# Designing a minibinder against ribosome-binding factor A

The target is ribosome-binding factor A from Acidobacteriota, possibly a single domain of it: MEQRALKHHRERLGEAIREEIGAILEGELGDPRIGLVTVSEVMIASNGKSAIVLVAVAGEEQEAVDTLEGLAAATGYIRHEVAARLGLRVAPELLFRLDQTERYGGRVEELLKRVNKRKKSSR

The starting binder has 67 residues: SPERITLKELLREYIELAAGEFAPFFLEQLDEDESEPDQPSEEFQRMFRAVFGGDFERIEELHRRLQ

Structure prediction before any mutation:
């Protein structure tokens, strides 16, 4: 099977999963930790066994932390419902992550320190 | 230089350092990426940016400085 055909299939499946998770999040979870959340994207691994679910959470950092804790507690339920609604024998494992386009910093500086340490050791 | 690090190698180091529970996902994507060592595929770049934002461009800049 061509690599483009497999990529297209994963993209279509990811969109279907996004829609079903969106429906579940609108009113099928009773966990008070889960705030106002939107599913931005579902990215399925090349092997099909896992997926990253990017979510946007309204409010400040604490609301986001609470929401991710609630989603983690509900992961098994969400995965089971997604599989049932889409007719999948096995749904991908779901890994929830905040859609944080502007929040990262400092990680690349740590990488630089790690790389520089290796260069000094090889001298 | 015989000790040159490729962009894919630098990305692997970043993933191991920073990706936490997402590291297996990104390591698998990187291993399956058939593009050149200094040119990750556009698909890989898109997925990486979706999770790590502008750190991709910062890693590219770091890579250029290490040449």
């Amino acid at each position: 099977m061509e690599q483009r055909a497999l990529k297209h299939h994963r993209e279509r499946l990811g969109e279907a999963i996004r829609e079903e998770i969106g429906a579940i999040l609108e009113g099928e979870l009773g966990d008070p930790r889960i705030g106002l959340v939107t599913v931005s994207e579902v990215m399925i691994a090349s092997n099909g066994k896992s997926a990253i679910v990017l979510v946007a959470v309204a409010g400040e950092e604490q609301e986001a932390v609470d929401t991710l804790e609630g989603l983690a507690a509900a992961t098994g339920y969400i995965r089971h419902e997604v599989a049932a609604r889409l007719g999948l024998r096995v749904a991908p494992e779901l890994l929830f992550r905040l859609d944080q386009t502007e929040r990262y910093g400092g990680r690349v500086e740590e990488l630089l320190k790690r790389v520089n340490k290796r260069k000094k050791s090889s001298r | 230089s015989p000790e040159r690090i490729t962009l894919k190698e630098l990305l692997r180091e970043y993933i191991e350092l920073a990706a936490g529970e997402f590291a297996p996902f990104f390591l698998e994507q990187l291993d399956e990426d058939e593009s050149e060592p200094d040119q990750p595929s556009e698909e890989f770049q898109r997925m990486f940016r979706a999770v790590f934002g502008g750190d991709f461009e910062r890693i590219e800049e770091l890579h250029r400085r290490l040449q």

The site has two main parts. The binder's first and fourth helices lie against a target helix carrying Arg107, Val108, Leu111 and Val115. Its second and third helices cover the target's strands around Met43, Ile52 and Arg97, along with a loop at Ser46.

All structures and binding effects here are computed predictions, and none has been measured. Each mutant is compared with the baseline, the best design up to that point.

## The target's strands and helix

Q: Imagine a binder that differs from the starting design only by R46H. How would its affinity compare?

A: Its predicted affinity is higher. Arg46, in the binder's third helix, forms a salt bridge with target Glu41, whereas histidine hydrogen-bonds to that glutamate and packs against it. The compact ring may fit this spot better than a long, flexible chain. R46H joins the baseline.

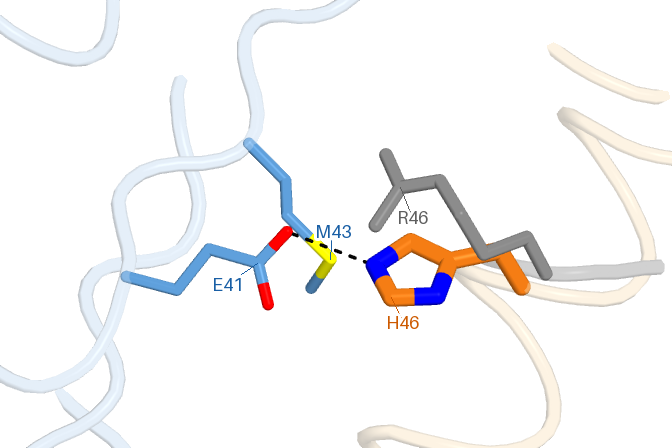
R46H near target Glu41 and Met43, with the old side chain gray, the new one orange and target residues blue. In every panel, a dashed line is a polar contact in that particular model; the discussion ignores those that don't recur across predictions.

Q: Does E21F improve or worsen binding?

A: It worsens predicted binding considerably. Binder Glu21 sits in a loop and only grazes target Leu95 and Phe96. Phenylalanine does pack on Leu95, but binder Leu17 and Phe25 lose touch with target Arg114 and Ser50, respectively. The ring may unsettle the helices on either side, so Glu21 stays.

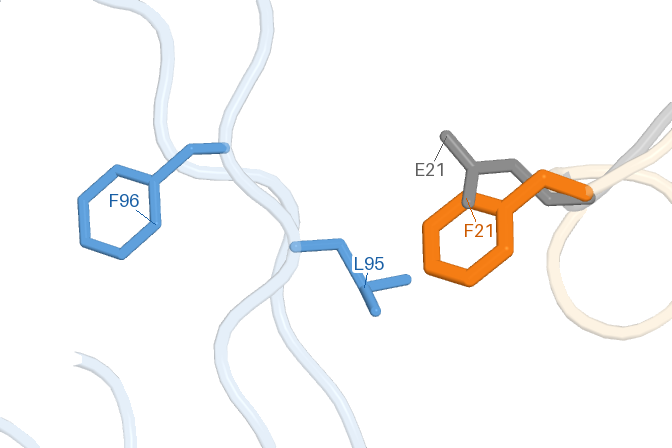
E21F beside target Leu95 and Phe96.

Q: Which binds more strongly, L66M or the baseline?

A: They look equivalent in the prediction. Near the end of the binder's fourth helix, leucine and methionine both rest on target Val115, and either hydrophobic chain seems adequate. The baseline keeps Leu66.

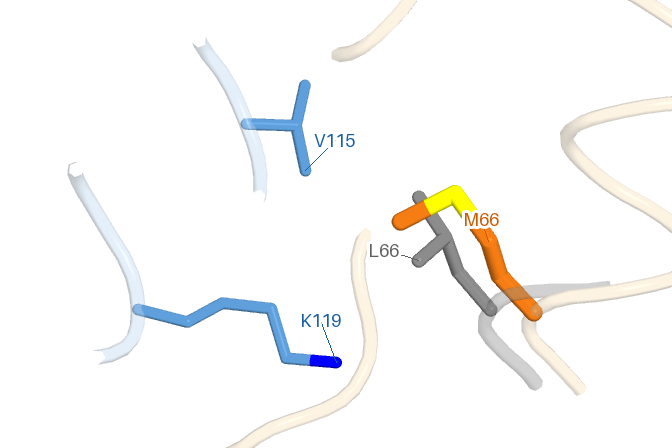
L66M with target Val115 and Lys119.

Q: Does L17R reduce binding?

A: Yes, it is predicted to. Leu17, in the binder's first helix, lies against target Glu110, Leu111 and Arg114, while arginine finds no lasting partner. A positive charge is probably a poor trade for hydrophobic packing on this arginine-rich helix. Leu17 stays.

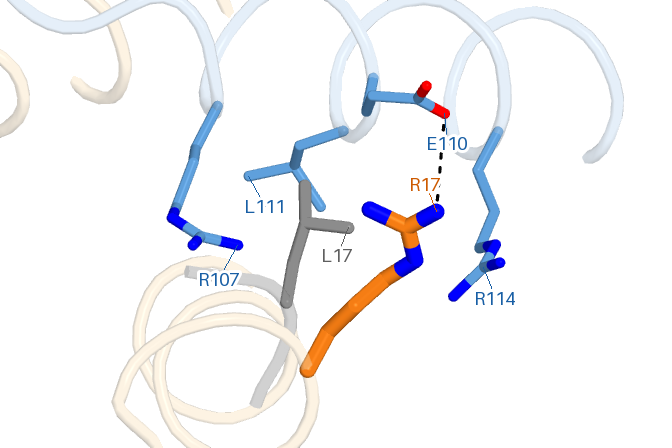
L17R facing target Arg107, Glu110, Leu111 and Arg114.

## Around the target's Glu41 and Asp99

Q: A colleague thinks A50R binds more poorly than the baseline. Is that true?

A: No, it is predicted to bind more strongly. Ala50, in the binder's third helix, touches only target Met43. Arginine keeps that contact, adds Leu54, and forms salt bridges with target Glu41 and Asp99. It appears to suit both surfaces, laying its stem on hydrophobic residues and its charged tip between two acids. A50R is carried forward.

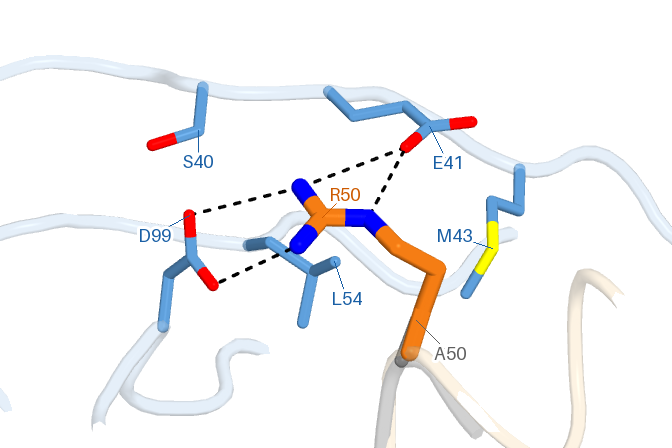
A50R among target Glu41, Met43, Leu54 and Asp99.

Q: Suppose the only change is H46L. What happens to affinity?

A: Predicted affinity is much lower. Leucine cannot make the histidine's hydrogen bond to target Glu41 and holds no other steady contact. Packing also shifts along the binder's second helix, where Phe26 leaves target Ile52. The lost hydrogen bond is a likely contributor, and His46 stays.

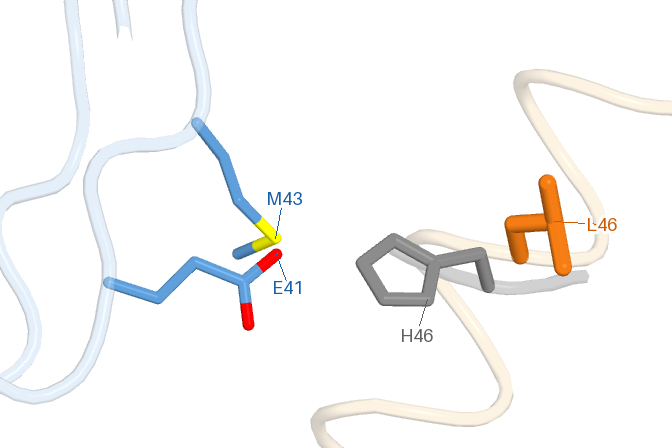
H46L near target Glu41 and Met43.

Q: Can you tell whether F52Y helps or hurts?

A: Neither: it is predicted to be neutral. Binder Phe52, in the third helix, has no persistent contact with the target, and tyrosine merely brushes target Arg107. The added hydroxyl seems to have little to do, so Phe52 remains.

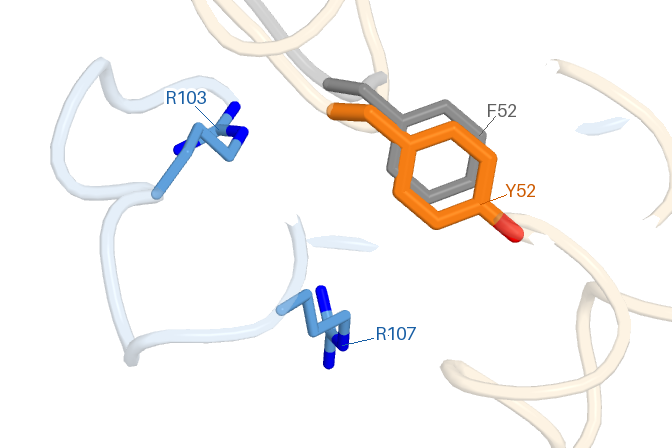
F52Y near target Arg103 and Arg107.

Q: How does E16L+R50E rank against the baseline?

A: The baseline is predicted to bind far more strongly. At binder position 16, in the first helix, neither residue engages the target steadily here. Glu50 still packs on target Met43 and Leu54, but puts a negative charge beside Glu41 and Asp99. Repulsion in place of two salt bridges is the likely cause, though the replacements are not tested separately. Neither is kept.

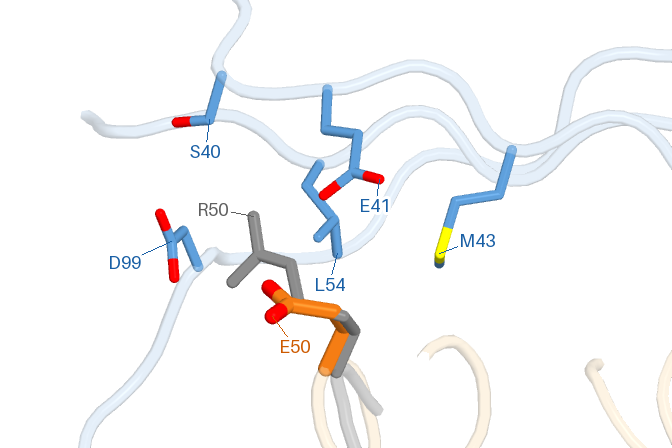
R50E among target Glu41, Met43, Leu54 and Asp99.

## The target's loop, helix and acidic patch

Q: Does A19G+E28A weaken binding?

A: No, predicted binding increases. Binder position 19, in the first helix, makes no steady target contact as alanine or glycine. In the second helix, Glu28 hydrogen-bonds to target Ser46 and packs on Asn47, while alanine just skims Asn47. The contacts do not explain the gain, and neither replacement can be credited alone. Both enter the baseline.

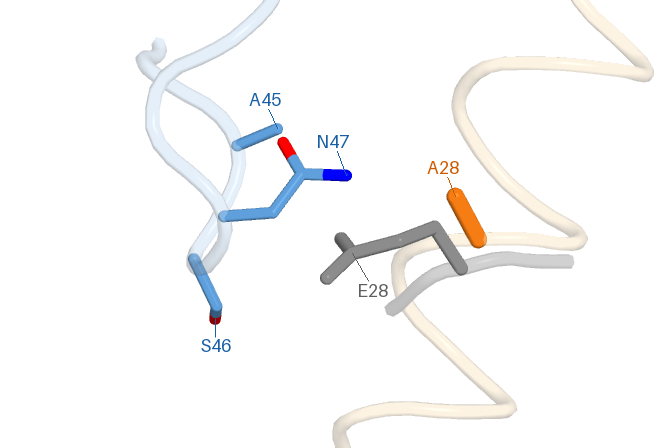
E28A beside target Ala45, Ser46 and Asn47.

Q: Is my colleague right that E13W+D55V is a poorer binder?

A: Yes, according to the prediction. Binder Glu13 forms a salt bridge with target Arg118, which tryptophan gives up without finding another partner. In the fourth helix, Val55 keeps the aspartate's contact with target Val108 and adds Tyr104. Meanwhile binder Leu10, Leu17 and Ala18 all lose packing, so a loosened first helix may be responsible, although the two effects cannot be separated. The pair is dropped.

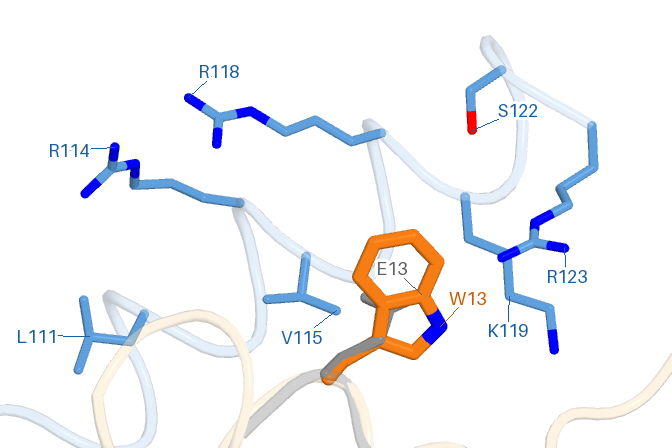
E13W near target Arg114, Val115 and Arg118.

Q: Picture the baseline with only R50V. How does its affinity compare?

A: It is predicted to be much lower. Valine preserves the packing on target Met43 and Leu54 but loses the salt bridges to Glu41 and Asp99. This suggests that arginine's value lies largely in its charged tip. Arg50 stays.

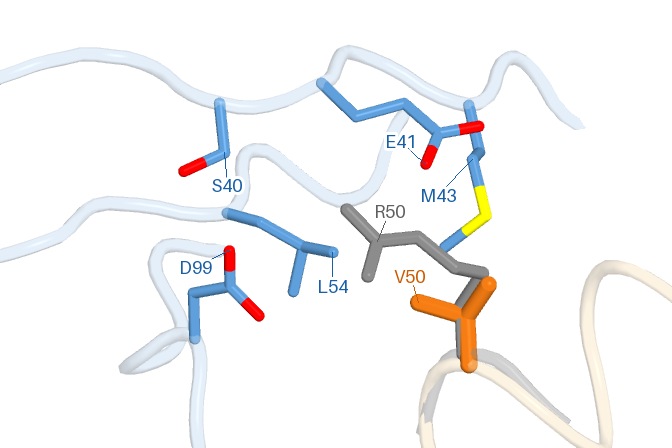
R50V with target Glu41, Met43, Leu54 and Asp99.

## The strand face around the target's Ile52

Q: Is F22V better or worse for binding?

A: Worse, as modelled. Phe22, in the binder's second helix, spans target Ile52, Leu95 and Arg97, while valine reaches only Ile52. Binder Val51 also loses its backbone hydrogen bond to Arg97. The ring may both fill the space and hold the arginine in position, and it stays.

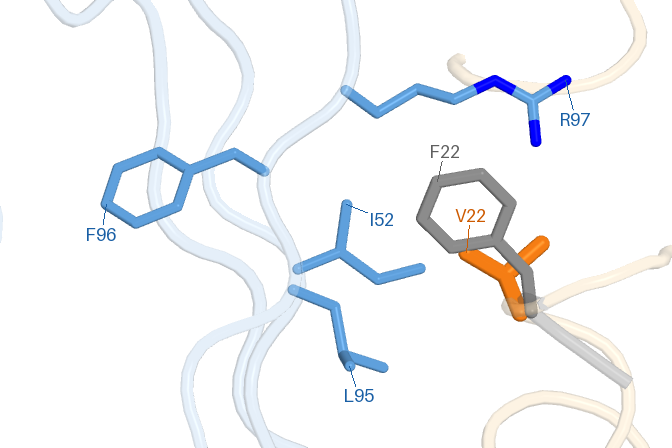
F22V against target Ile52, Leu95 and Arg97.

Q: Which is stronger, F22I or the baseline?

A: The baseline, by a wide predicted margin. Isoleucine touches target Leu95 and Arg97 but misses Ile52, and binder Val51 loses both its hydrogen bond and its packing with Arg97. Neither branched side chain covers what the flat ring does, so shape seems to matter as well as hydrophobicity. Phe22 is retained.

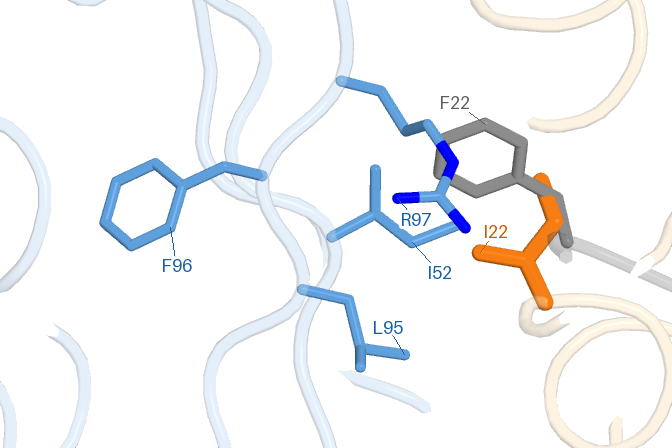
F22I against target Ile52, Leu95 and Arg97.

Q: Does R50Y+F52E reduce binding?

A: Yes, the predicted drop is large, though the mutant's placement on the target is too uncertain to read contacts from. Tyrosine lacks the charge that pairs binder Arg50 with target Glu41 and Asp99, and glutamate at binder position 52 might disturb the binder's own packing. Either could contribute, and neither is kept.

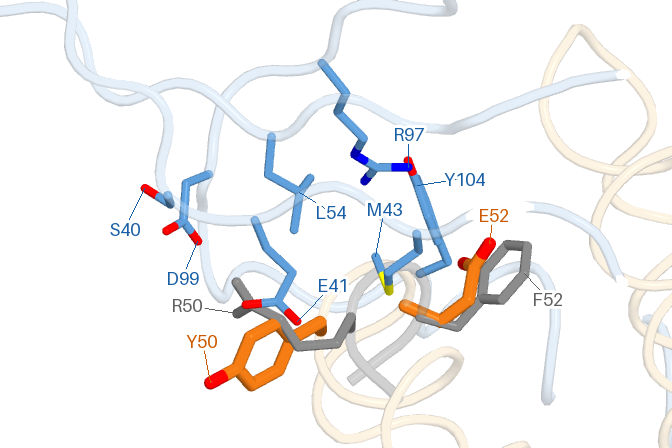
R50Y+F52E near target Glu41, Met43, Arg97 and Asp99.

Q: My colleague expects F25H+R58K to bind more poorly. Do you agree?

A: Yes, the prediction is weaker binding. Phe25, in the binder's second helix, packs on target Ile44, Ala45, Ser50, Ala51 and Ile52. Histidine hydrogen-bonds to Ser50 but loses Ile44. In the fourth helix, Lys58 touches target Val108 just as arginine does. A polar ring on a mostly hydrophobic patch is a plausible cause, but it is not tested alone. The baseline is unchanged.

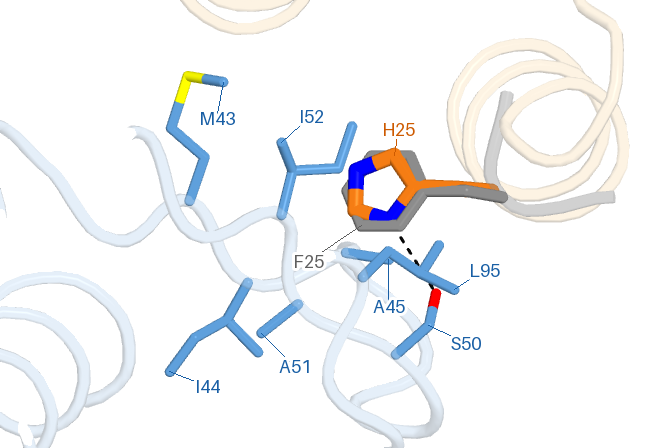
F25H among target Ile44, Ala45, Ser50, Ala51 and Ile52.

## The target's polar residues Glu41, Ser46 and Arg114

Q: If H46N is the sole difference, how does affinity compare?

A: Predicted affinity falls sharply. Asparagine can donate hydrogen bonds, yet it makes no stable contact where histidine bonds to target Glu41. Polarity alone seems insufficient, and histidine's reach and shape probably matter. His46 stays.

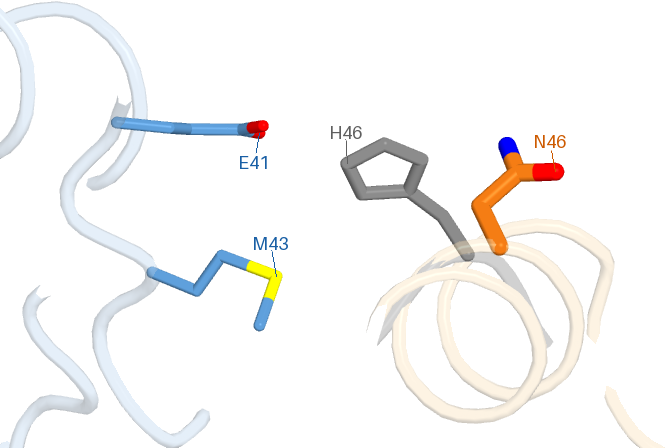
H46N near target Glu41 and Met43.

Q: Would Q29M improve or worsen binding?

A: It is expected to worsen it greatly. Gln29, in the binder's second helix, hydrogen-bonds to both the backbone and the side chain of target Ser46. Methionine only packs on Ala45 and Ser46, and a new bond from binder Glu32 to Ser46 apparently does not compensate. The loop seems to need the amide, so Gln29 is kept.

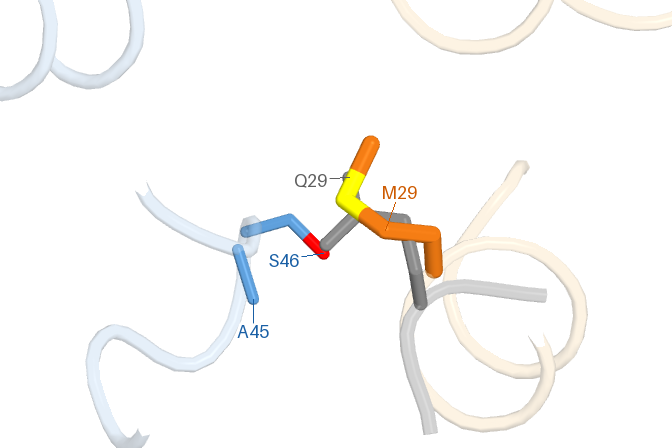
Q29M beside target Ala45 and Ser46.

Q: How would you rank E16F against the baseline?

A: Their predicted binding is about equal. In this baseline, binder Glu16 forms a salt bridge with target Arg114, and phenylalanine has no consistent contact. That bridge comes and goes between designs and probably contributes little. Glu16 remains.

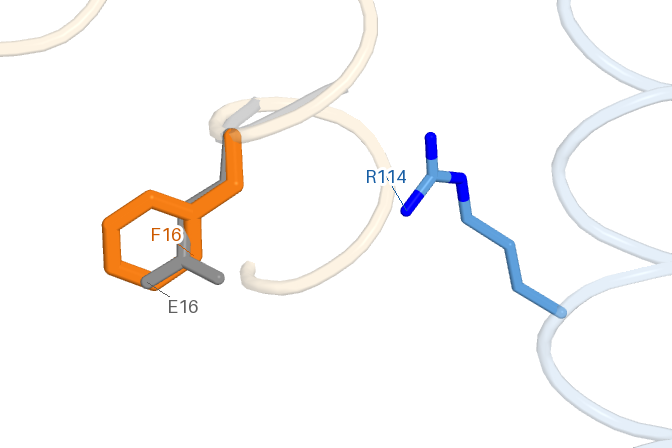
E16F near target Arg114.

## The whole interface

The best design carries A19G+E28A+R46H+A50R. It is predicted to bind far better than the starting design, with a confidently modelled interface.

Its sequence is: SPERITLKELLREYIELAGGEFAPFFLAQLDEDESEPDQPSEEFQHMFRRVFGGDFERIEELHRRLQ

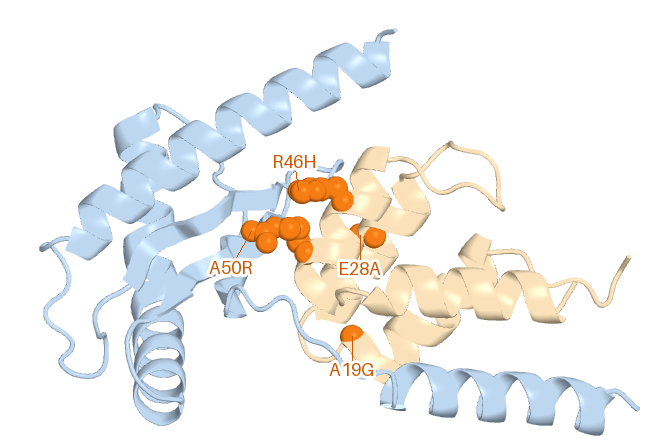
The final complex, with the target pale blue, the binder pale orange and side chains that differ from the start as orange spheres.

On the target's strands, the predictions favor arginine at binder position 50, bridging target Glu41 and Asp99, and histidine at 46, bonded to Glu41. They favor phenylalanine at 22 over the target's Ile52, Leu95 and Arg97, and less certainly at 25. Against the target's loop they favor glutamine at 29 for its hydrogen bonds to Ser46, while Gly19 and Ala28 are supported only as a pair. On the target's helix, they favor leucine at 17 and, tentatively, glutamate at 13 opposite Arg118. Binder positions 16, 52 and 66 tolerate the single replacements tried.

The predictions argue against giving up the positive charge at binder position 50, and against leucine or asparagine at 46, valine or isoleucine at 22, methionine at 29, arginine at 17 and phenylalanine at 21.